# Mutating a nanobody against a bacterial methyltransferase

The target was a bacterial methyltransferase, possibly a single domain of it.

Target sequence: MGSDSLYQAIWAVVATVPPGWVTTYGEVARRLERCGSRQVGYALSALEAGSDIPWHRVVNRLGEISPRSQGDDHHQRERLEEEGVLFDGRGRIDLERYRWELGWESGRGERR

Starting nanobody, numbered sequentially rather than by an antibody scheme: EVQLVESGGGLVQAGGSLRLSCVASGIGPNLNVAAWYRQPPGNERDWVATIVGGYEFYADSVKGRFTVSRDNAKNTLYLQMNSLEPEDTATYYCWDERNKIWGQGTLVTVSS

The predicted pose of the binder on its target:
């Protein structure tokens, strides 16, 4: 598969994450079983401004958003907060509370 | 301003079928990344299915029984529900990611 096919698959998986929930780069990569976390990051960086793909719901394994999302484009935190996601005093999201299990075919969904 | 209106809910016996519709009205892109959720009585809203860019994703609990689809010409999202079970009883909502809006919901009651 070419890079564009992989990016489209990554975007489609990310699109399943509901408002008020997050996933991680690693979880998206594991769902696809054909890419690593870095490739997920590249695919999300390739989205055009105004994309309908909810890239803001993807965070790192510690529940942190990118430092670059804090600059002029600090919308990731704001978008998550508008959806009801809380950040602690260290700027982290409690993944036990907010992590969406990618619960199709693999059966990895867990209720909180 | 975009509005979503679900319809097609009702009372049905176990084993039966229903087709839900979600019609989007208003100017601008809508339902490009779109999903169905359901809220069982007294419970949280659960993800059911997502459609994006030719991909369809389903919660494990509805796979093989439910089908999501979209008619671009009618600006309508559908959920075909077959082999209904009492645990499918819920208010069903559609979600439009771009406009960050929910429909008002349509009640499905599955009797044994």
């Amino acid at each position: 598969m070419g890079s564009d096919s992989l990016y489209q698959a990554i975007w489609a998986v990310v699109a399943t994450v509901p408002p008020g929930w997050v996933t991680t780069y690693g979880e998206v990569a594991r769902r696809l079983e054909r890419c690593g976390s870095r490739q997920v990051g590249y695919a999300l960086s390739a989205l055009e401004a105004g994309s309908d793909i909810p890239w803001h719901r993807v965070v790192n394994r510690l529940g942190e958003i990118s430092p670059r999302s804090q600059g002029d484009d600090h919308h990731q935190r704001e978008r998550l907060e508008e959806e009801g996601v809380l950040f602690d005093g260290r700027g982290r999201i409690d993944l036990e509370r907010y992590r969406w299990e990618l619960g199709w075919e693999s059966g990895r969904g867990e209720r909180r | 301003e975009v509005q979503l209106v679900e319809s097609g809910g009702g009372l049905v016996q176990a084993g039966g079928s229903l087709r839900l519709s979600c019609v989007a009205s208003g100017i601008g892109p809508n339902l490009n990344v779109a999903a169905w959720y359901r809220q069982p009585p007294g419970n949280e809203r659960d993800w059911v299915a997502t459609i994006v860019g030719g991909y369809e994703f389903y919660a494990d609990s509805v796979k093989g029984r439910f089908t999501v689809s979209r008619d671009n010409a009618k600006n309508t999202l559908y959920l075909q529900m077959n082999s209904l079970e009492p645990e499918d009883t819920a208010t069903y909502y559609c979600w439009d990611e771009r406009n960050k809006i929910w429909g008002q919901g349509t009640l499905v009651t599955v009797s044994s």

All structures and effects on binding here are a computational model's presumably reasonable guesses, not measurements.

Mutant 1. R98H, in CDR3, was predicted to be about neutral, and the starting design remained the running best. Arg98 had packed and formed a salt bridge with the target's Asp52, and had hydrogen-bonded to the target's Gly50 backbone. Histidine kept the packing and offered Asp52 a hydrogen bond instead, while the binder's Asn32 lost its own bond to that aspartate. A direct hydrogen bond could apparently stand in for the charge pair.

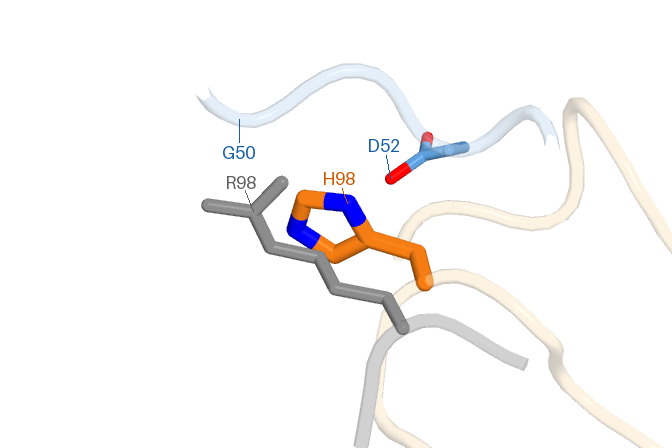
R98H beside the target's Gly50 and Asp52, with the old side chain gray, the new one orange and target residues blue. Only one of the repeated predictions is pictured each time, with dashes for its possible hydrogen bonds; the text follows the consensus of the predictions, so the two can differ.

Mutant 2. V33T, in CDR1, was expected to hurt binding and was not kept. Val33 had packed against the target's Asp52. Threonine, similar in shape but carrying a hydroxyl, hydrogen-bonded to it instead, and the bond from the binder's Asn32 disappeared. The new bond may have been too little reward for placing a polar group where a nonpolar one had fitted.

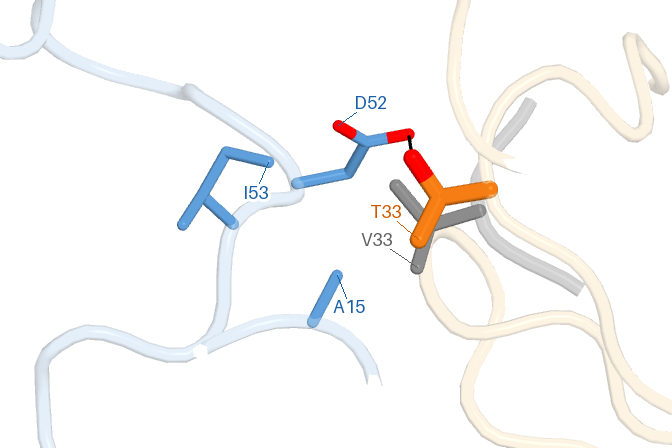
V33T with the target's Ala15, Asp52 and Ile53.

Mutant 3. K100R, in CDR3, was predicted to improve binding and became the running best. Lys100 had formed a salt bridge with the target's Glu83, despite the like charges of the target's Arg57 and Arg79 nearby. Arginine had the same bridge and the same neighbors, but also packed against Glu83. Its broad, flat guanidinium group probably made a fuller contact with the acid.

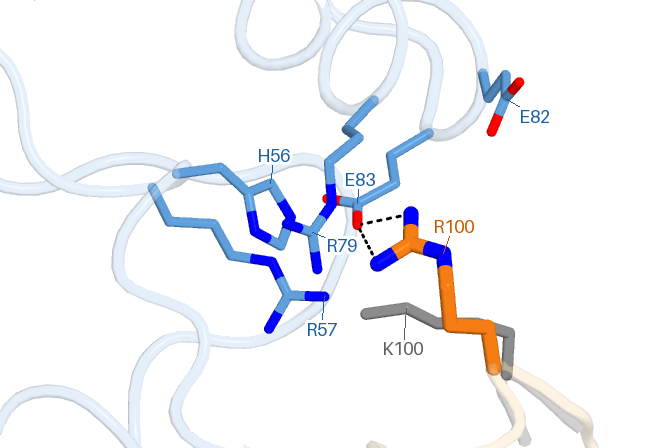
K100R with the target's His56, Arg57, Arg79, Glu82 and Glu83.

Mutant 4. With T50H, in CDR2, the nanobody was predicted to bind more weakly, so threonine stayed. Thr50 had rested on Thr16 in a target helix. Histidine preserved that contact and added a hydrogen bond to the backbone of the target's Ala15. The contacts alone did not explain the setback, though the ring may have been too bulky so close to the helix.

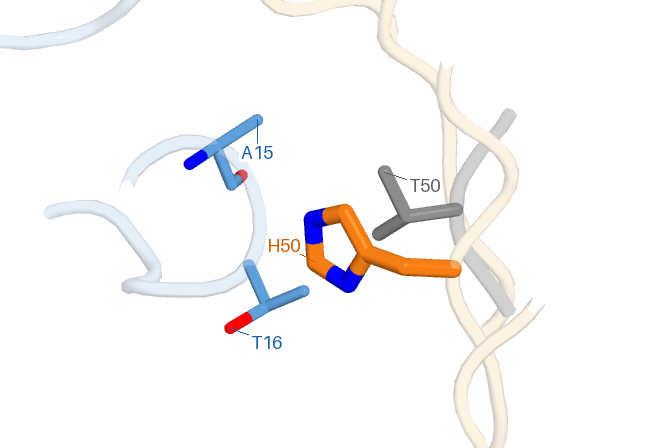
T50H with the target's Ala15 and Thr16.

Mutant 5. Y58V, also in CDR2, was predicted to be deleterious and was dropped. Tyr58 had only grazed the target's Trp104, and valine made no lasting contact. So faint an interaction hardly accounted for the result; the tyrosine may also have supported the binder's own structure.

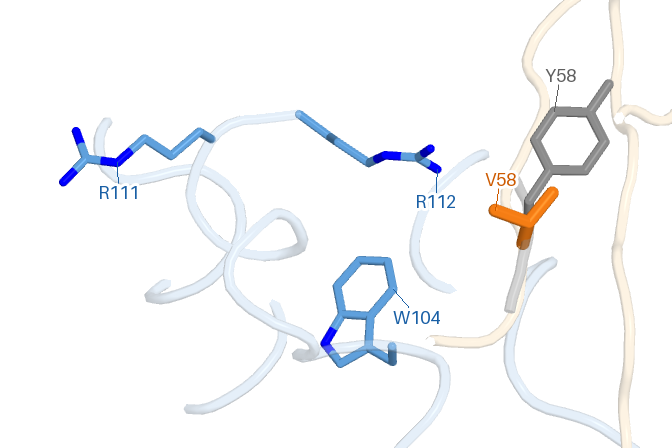
Y58V with the target's Trp104, Arg111 and Arg112.

Mutant 6. T50G was predicted to destabilize the complex and was set aside. Without a side chain, position 50 no longer reached the target's Thr16, and the binder's Tyr55 also came off the target's Ala12. Glycine may have left a gap or loosened CDR2. Together with the histidine result, this suggested that the position suited a compact side chain.

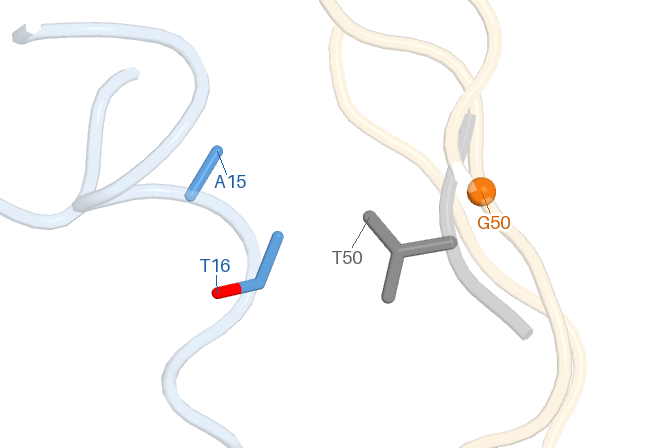
T50G with the target's Ala15 and Thr16.

Mutant 7. R100G was expected to hurt binding severely and was discarded. Glycine removed the side chain that had packed and paired with the target's Glu83, and the nanobody could no longer be placed on the target with confidence. Losing that anchor was a plausible cause, as was extra flexibility in CDR3.

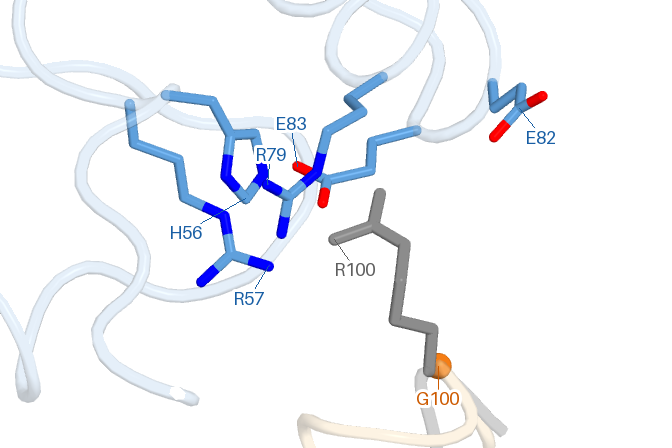
R100G with the target's His56, Arg57, Arg79, Glu82 and Glu83.

Mutant 8. R100P, too, was predicted to impair binding greatly, and arginine stayed. No reliable arrangement of the complex emerged. Proline restricts the backbone where glycine frees it, so their shared outcome pointed toward what both lacked: a long, positive side chain able to reach the target's Glu83.

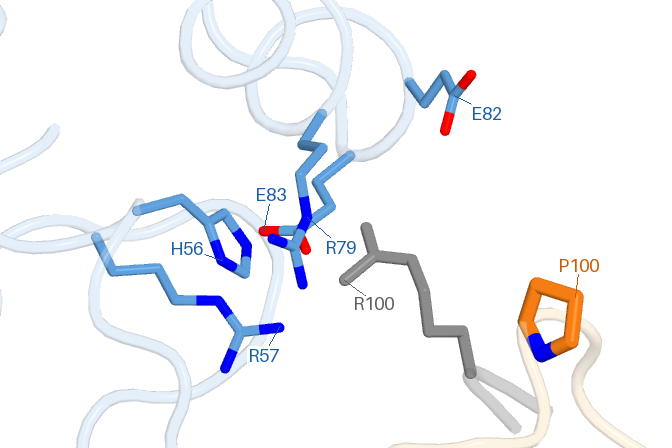
R100P laid onto the earlier design's pose, with the target's His56, Arg57, Arg79, Glu82 and Glu83.

Mutant 9. E97S, in CDR3, was predicted to be strongly deleterious and was not carried forward. Glu97 had packed on the target's Pro54 and formed a salt bridge with its Arg57, while lying near the like charge of its Glu83. Serine is short and uncharged, and with it the binding mode became uncertain. The bridge and packing had presumably outweighed any repulsion.

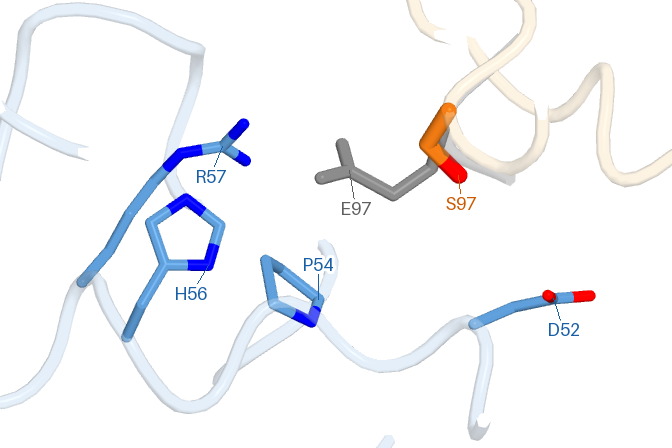
E97S laid onto the earlier design's pose, with the target's Asp52, Pro54, His56 and Arg57.

Mutant 10. V33T, now made in the design carrying Arg100, was predicted to bind much more weakly and was again dropped. Threonine both packed on and hydrogen-bonded to the target's Asp52, where valine had only packed. However, the nanobody shifted: its Thr50 left the target's Thr16, and its Val52 and Tyr55 left the target's Ala12. The local bond seemed to come at the expense of CDR2's fit along the helix.

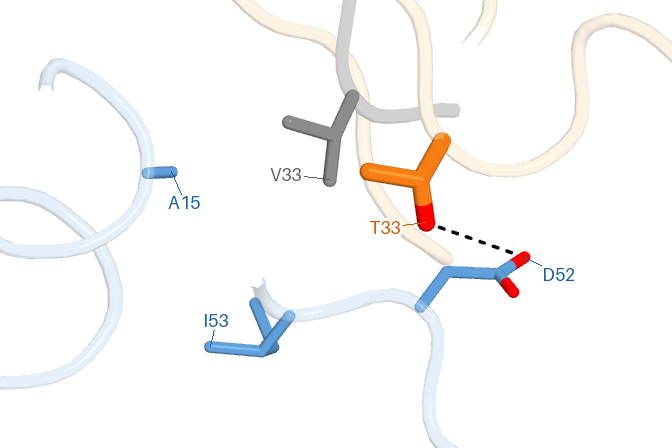
V33T in the Arg100 design, with the target's Ala15, Asp52 and Ile53.

Mutant 11. R100S was predicted to destabilize the complex markedly, leaving the running best unchanged. Serine made no consistent contact with the target, so both the packing and the salt bridge at the target's Glu83 were gone. Since serine lacks the backbone peculiarities of glycine and proline, this strengthened the case that reach and positive charge were what mattered.

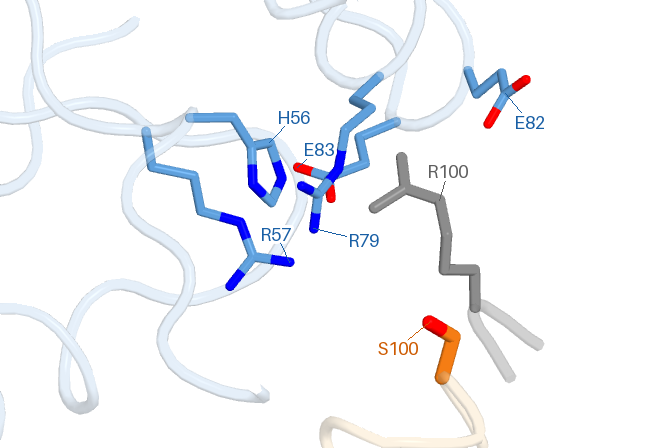
R100S with the target's His56, Arg57, Arg79, Glu82 and Glu83.

Mutant 12. F57I, in CDR2, was expected to help binding and joined K100R in the running best. Phe57 had touched the target's Ala12, Thr16 and Trp104, whereas isoleucine lay against Ala12 and Val13. The binder's framework Tyr37 gained a hydrogen bond to the Thr16 backbone, and its Val52 traded the target's Ala15 for Ile53. The binder's Trp47 and Thr50 gave up packing on the target's Trp100 and Thr16, respectively. The smaller, branched side chain probably let the nanobody settle more favorably against the helix.

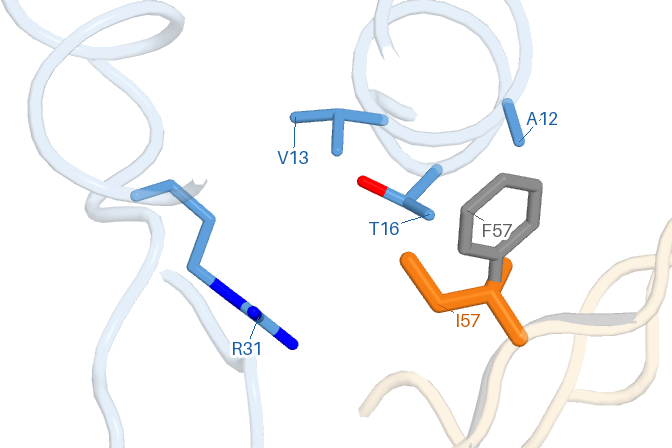
F57I, with the old binder laid onto the new pose, beside the target's Ala12, Val13, Thr16 and Arg31.

Mutant 13. E56L, next door in CDR2, was predicted to be beneficial and was added to the running best. Neither glutamate nor leucine held a contact with the target. Elsewhere, the binder's Tyr37 began packing on the target's Trp100, and its Ile57 lost touch with the target's Val13. The effect was presumably indirect, perhaps through the shape of CDR2 or the removal of a negative charge, but the contacts did not settle it.

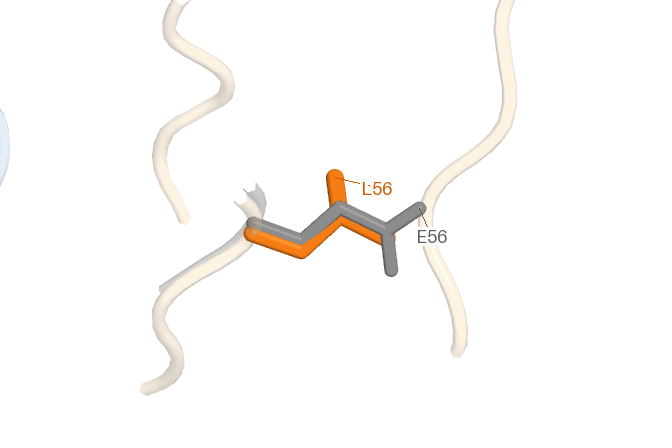
E56L, with no target residue close enough to be drawn.

Mutant 14. R98N was predicted to impair binding, so arginine was retained. Asparagine still packed on the target's Asp52 but replaced the salt bridge with no polar bond of its own. The binder's Asn30 picked up a hydrogen bond to Asp52, its Tyr37 left the target's Trp100, and its Glu97 moved away from the target's Glu83. Compared with the tolerated histidine, this suggested that position 98 needed to bond to the aspartate directly.

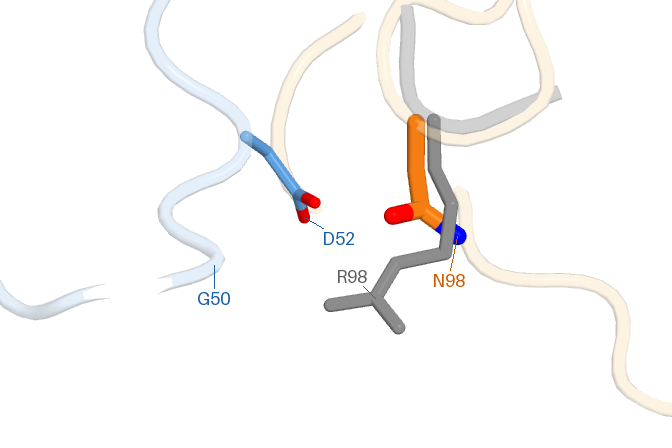
R98N with the target's Gly50 and Asp52.

Mutant 15. With R98Y, the nanobody was predicted to bind far more weakly, and the mutation was discarded. Tyrosine abandoned the target's Asp52 and merely brushed its Ala15 and Thr16. The nanobody changed position, taking its Tyr55 off the target's Gln8 and its Glu97 away from the target's Glu83. The large, neutral ring apparently could not take over arginine's hold on the aspartate.

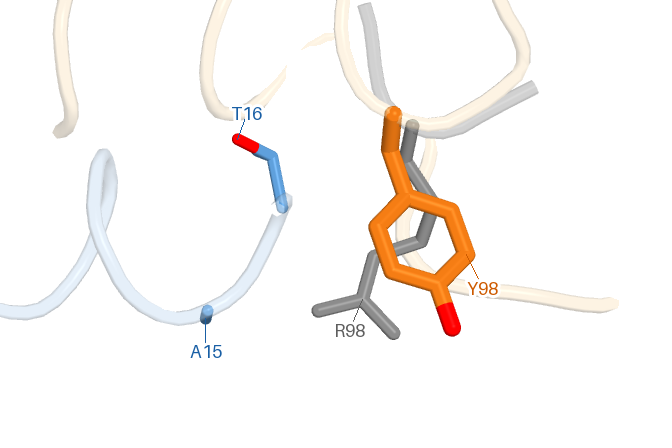
R98Y, with the old binder laid onto the new pose, beside the target's Ala15 and Thr16.

Mutant 16. V33Y was expected to hurt binding badly and was not kept. Valine had packed only on the target's Asp52, while tyrosine also reached Ala15, Ile53 and Pro54. Yet the binder's Tyr37, Thr50 and Val52 lost their packing on the target's Trp100, Ala15 and Ala12, respectively. The ring may have acted as a wedge, gaining contacts for itself while lifting other residues away.

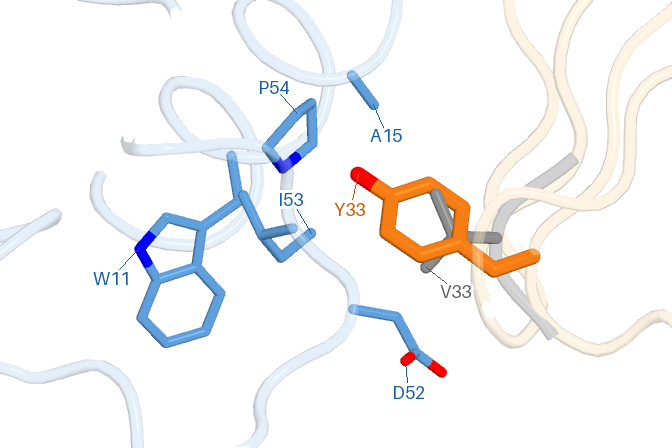
V33Y with the target's Trp11, Ala15, Asp52, Ile53 and Pro54.

Mutant 17. E97K was predicted to be highly deleterious, and glutamate stayed. The mutation reversed the charge that had paired with the target's Arg57, and no trustworthy placement of the nanobody remained. Lysine might have suited the target's nearby Glu83, but this outcome and the serine one both implied that complementing Arg57 mattered more.

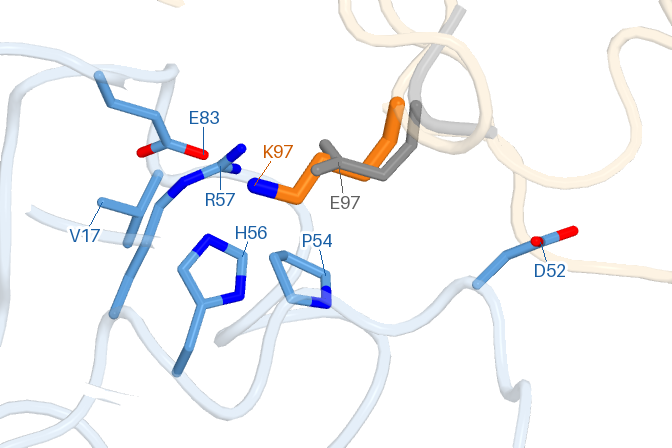
E97K laid onto the earlier design's pose, with the target's Val17, Asp52, Pro54, His56, Arg57 and Glu83.

The best design overall was mutant 13, which carried K100R, F57I and E56L. It was predicted to bind much more tightly than the starting nanobody, and its interface was modelled with confidence.

Final sequence: EVQLVESGGGLVQAGGSLRLSCVASGIGPNLNVAAWYRQPPGNERDWVATIVGGYLIYADSVKGRFTVSRDNAKNTLYLQMNSLEPEDTATYYCWDERNRIWGQGTLVTVSS

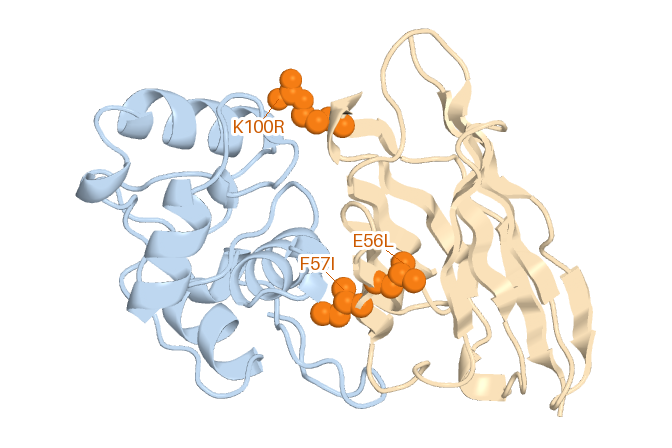
The whole final complex, with the target pale blue, the binder pale orange and the side chains that differ from the start as orange spheres.

The predictions favored a CDR3 that matched the target's charges. Position 97 needed an acid to pair with the target's Arg57 and pack on its Pro54. Position 98 needed a direct polar bond to the target's Asp52, supplied by arginine or, in the starting design, about equally by histidine. Position 100 needed a long, positive side chain, preferably arginine, facing the target's helical glutamates. Its partner was Glu83 earlier and Glu82 in the final model.

Along the target helix from Gln8 to Thr16, the predictions favored close packing by modest side chains: threonine at binder position 50 and isoleucine rather than phenylalanine at 57, alongside the untested Val52 and Tyr55. Small, nonpolar valine suited position 33, beside the target's Asp52. Leucine at 56 and tyrosine at 58 were preferred despite little or no contact. The binder's aromatic Tyr37, Trp47, Trp95 and Trp102, never mutated, together covered the target's Thr16, Pro18, Pro19, Trp100 and Trp104.

The predictions argued against removing the charge at 97 or 100, reversing it at 97, and using asparagine or tyrosine at 98. They also disfavored a hydroxyl or a large ring at 33, and either a ring or glycine at 50. An added contact at the mutated residue was not enough by itself, especially when it cost packing along the target helix.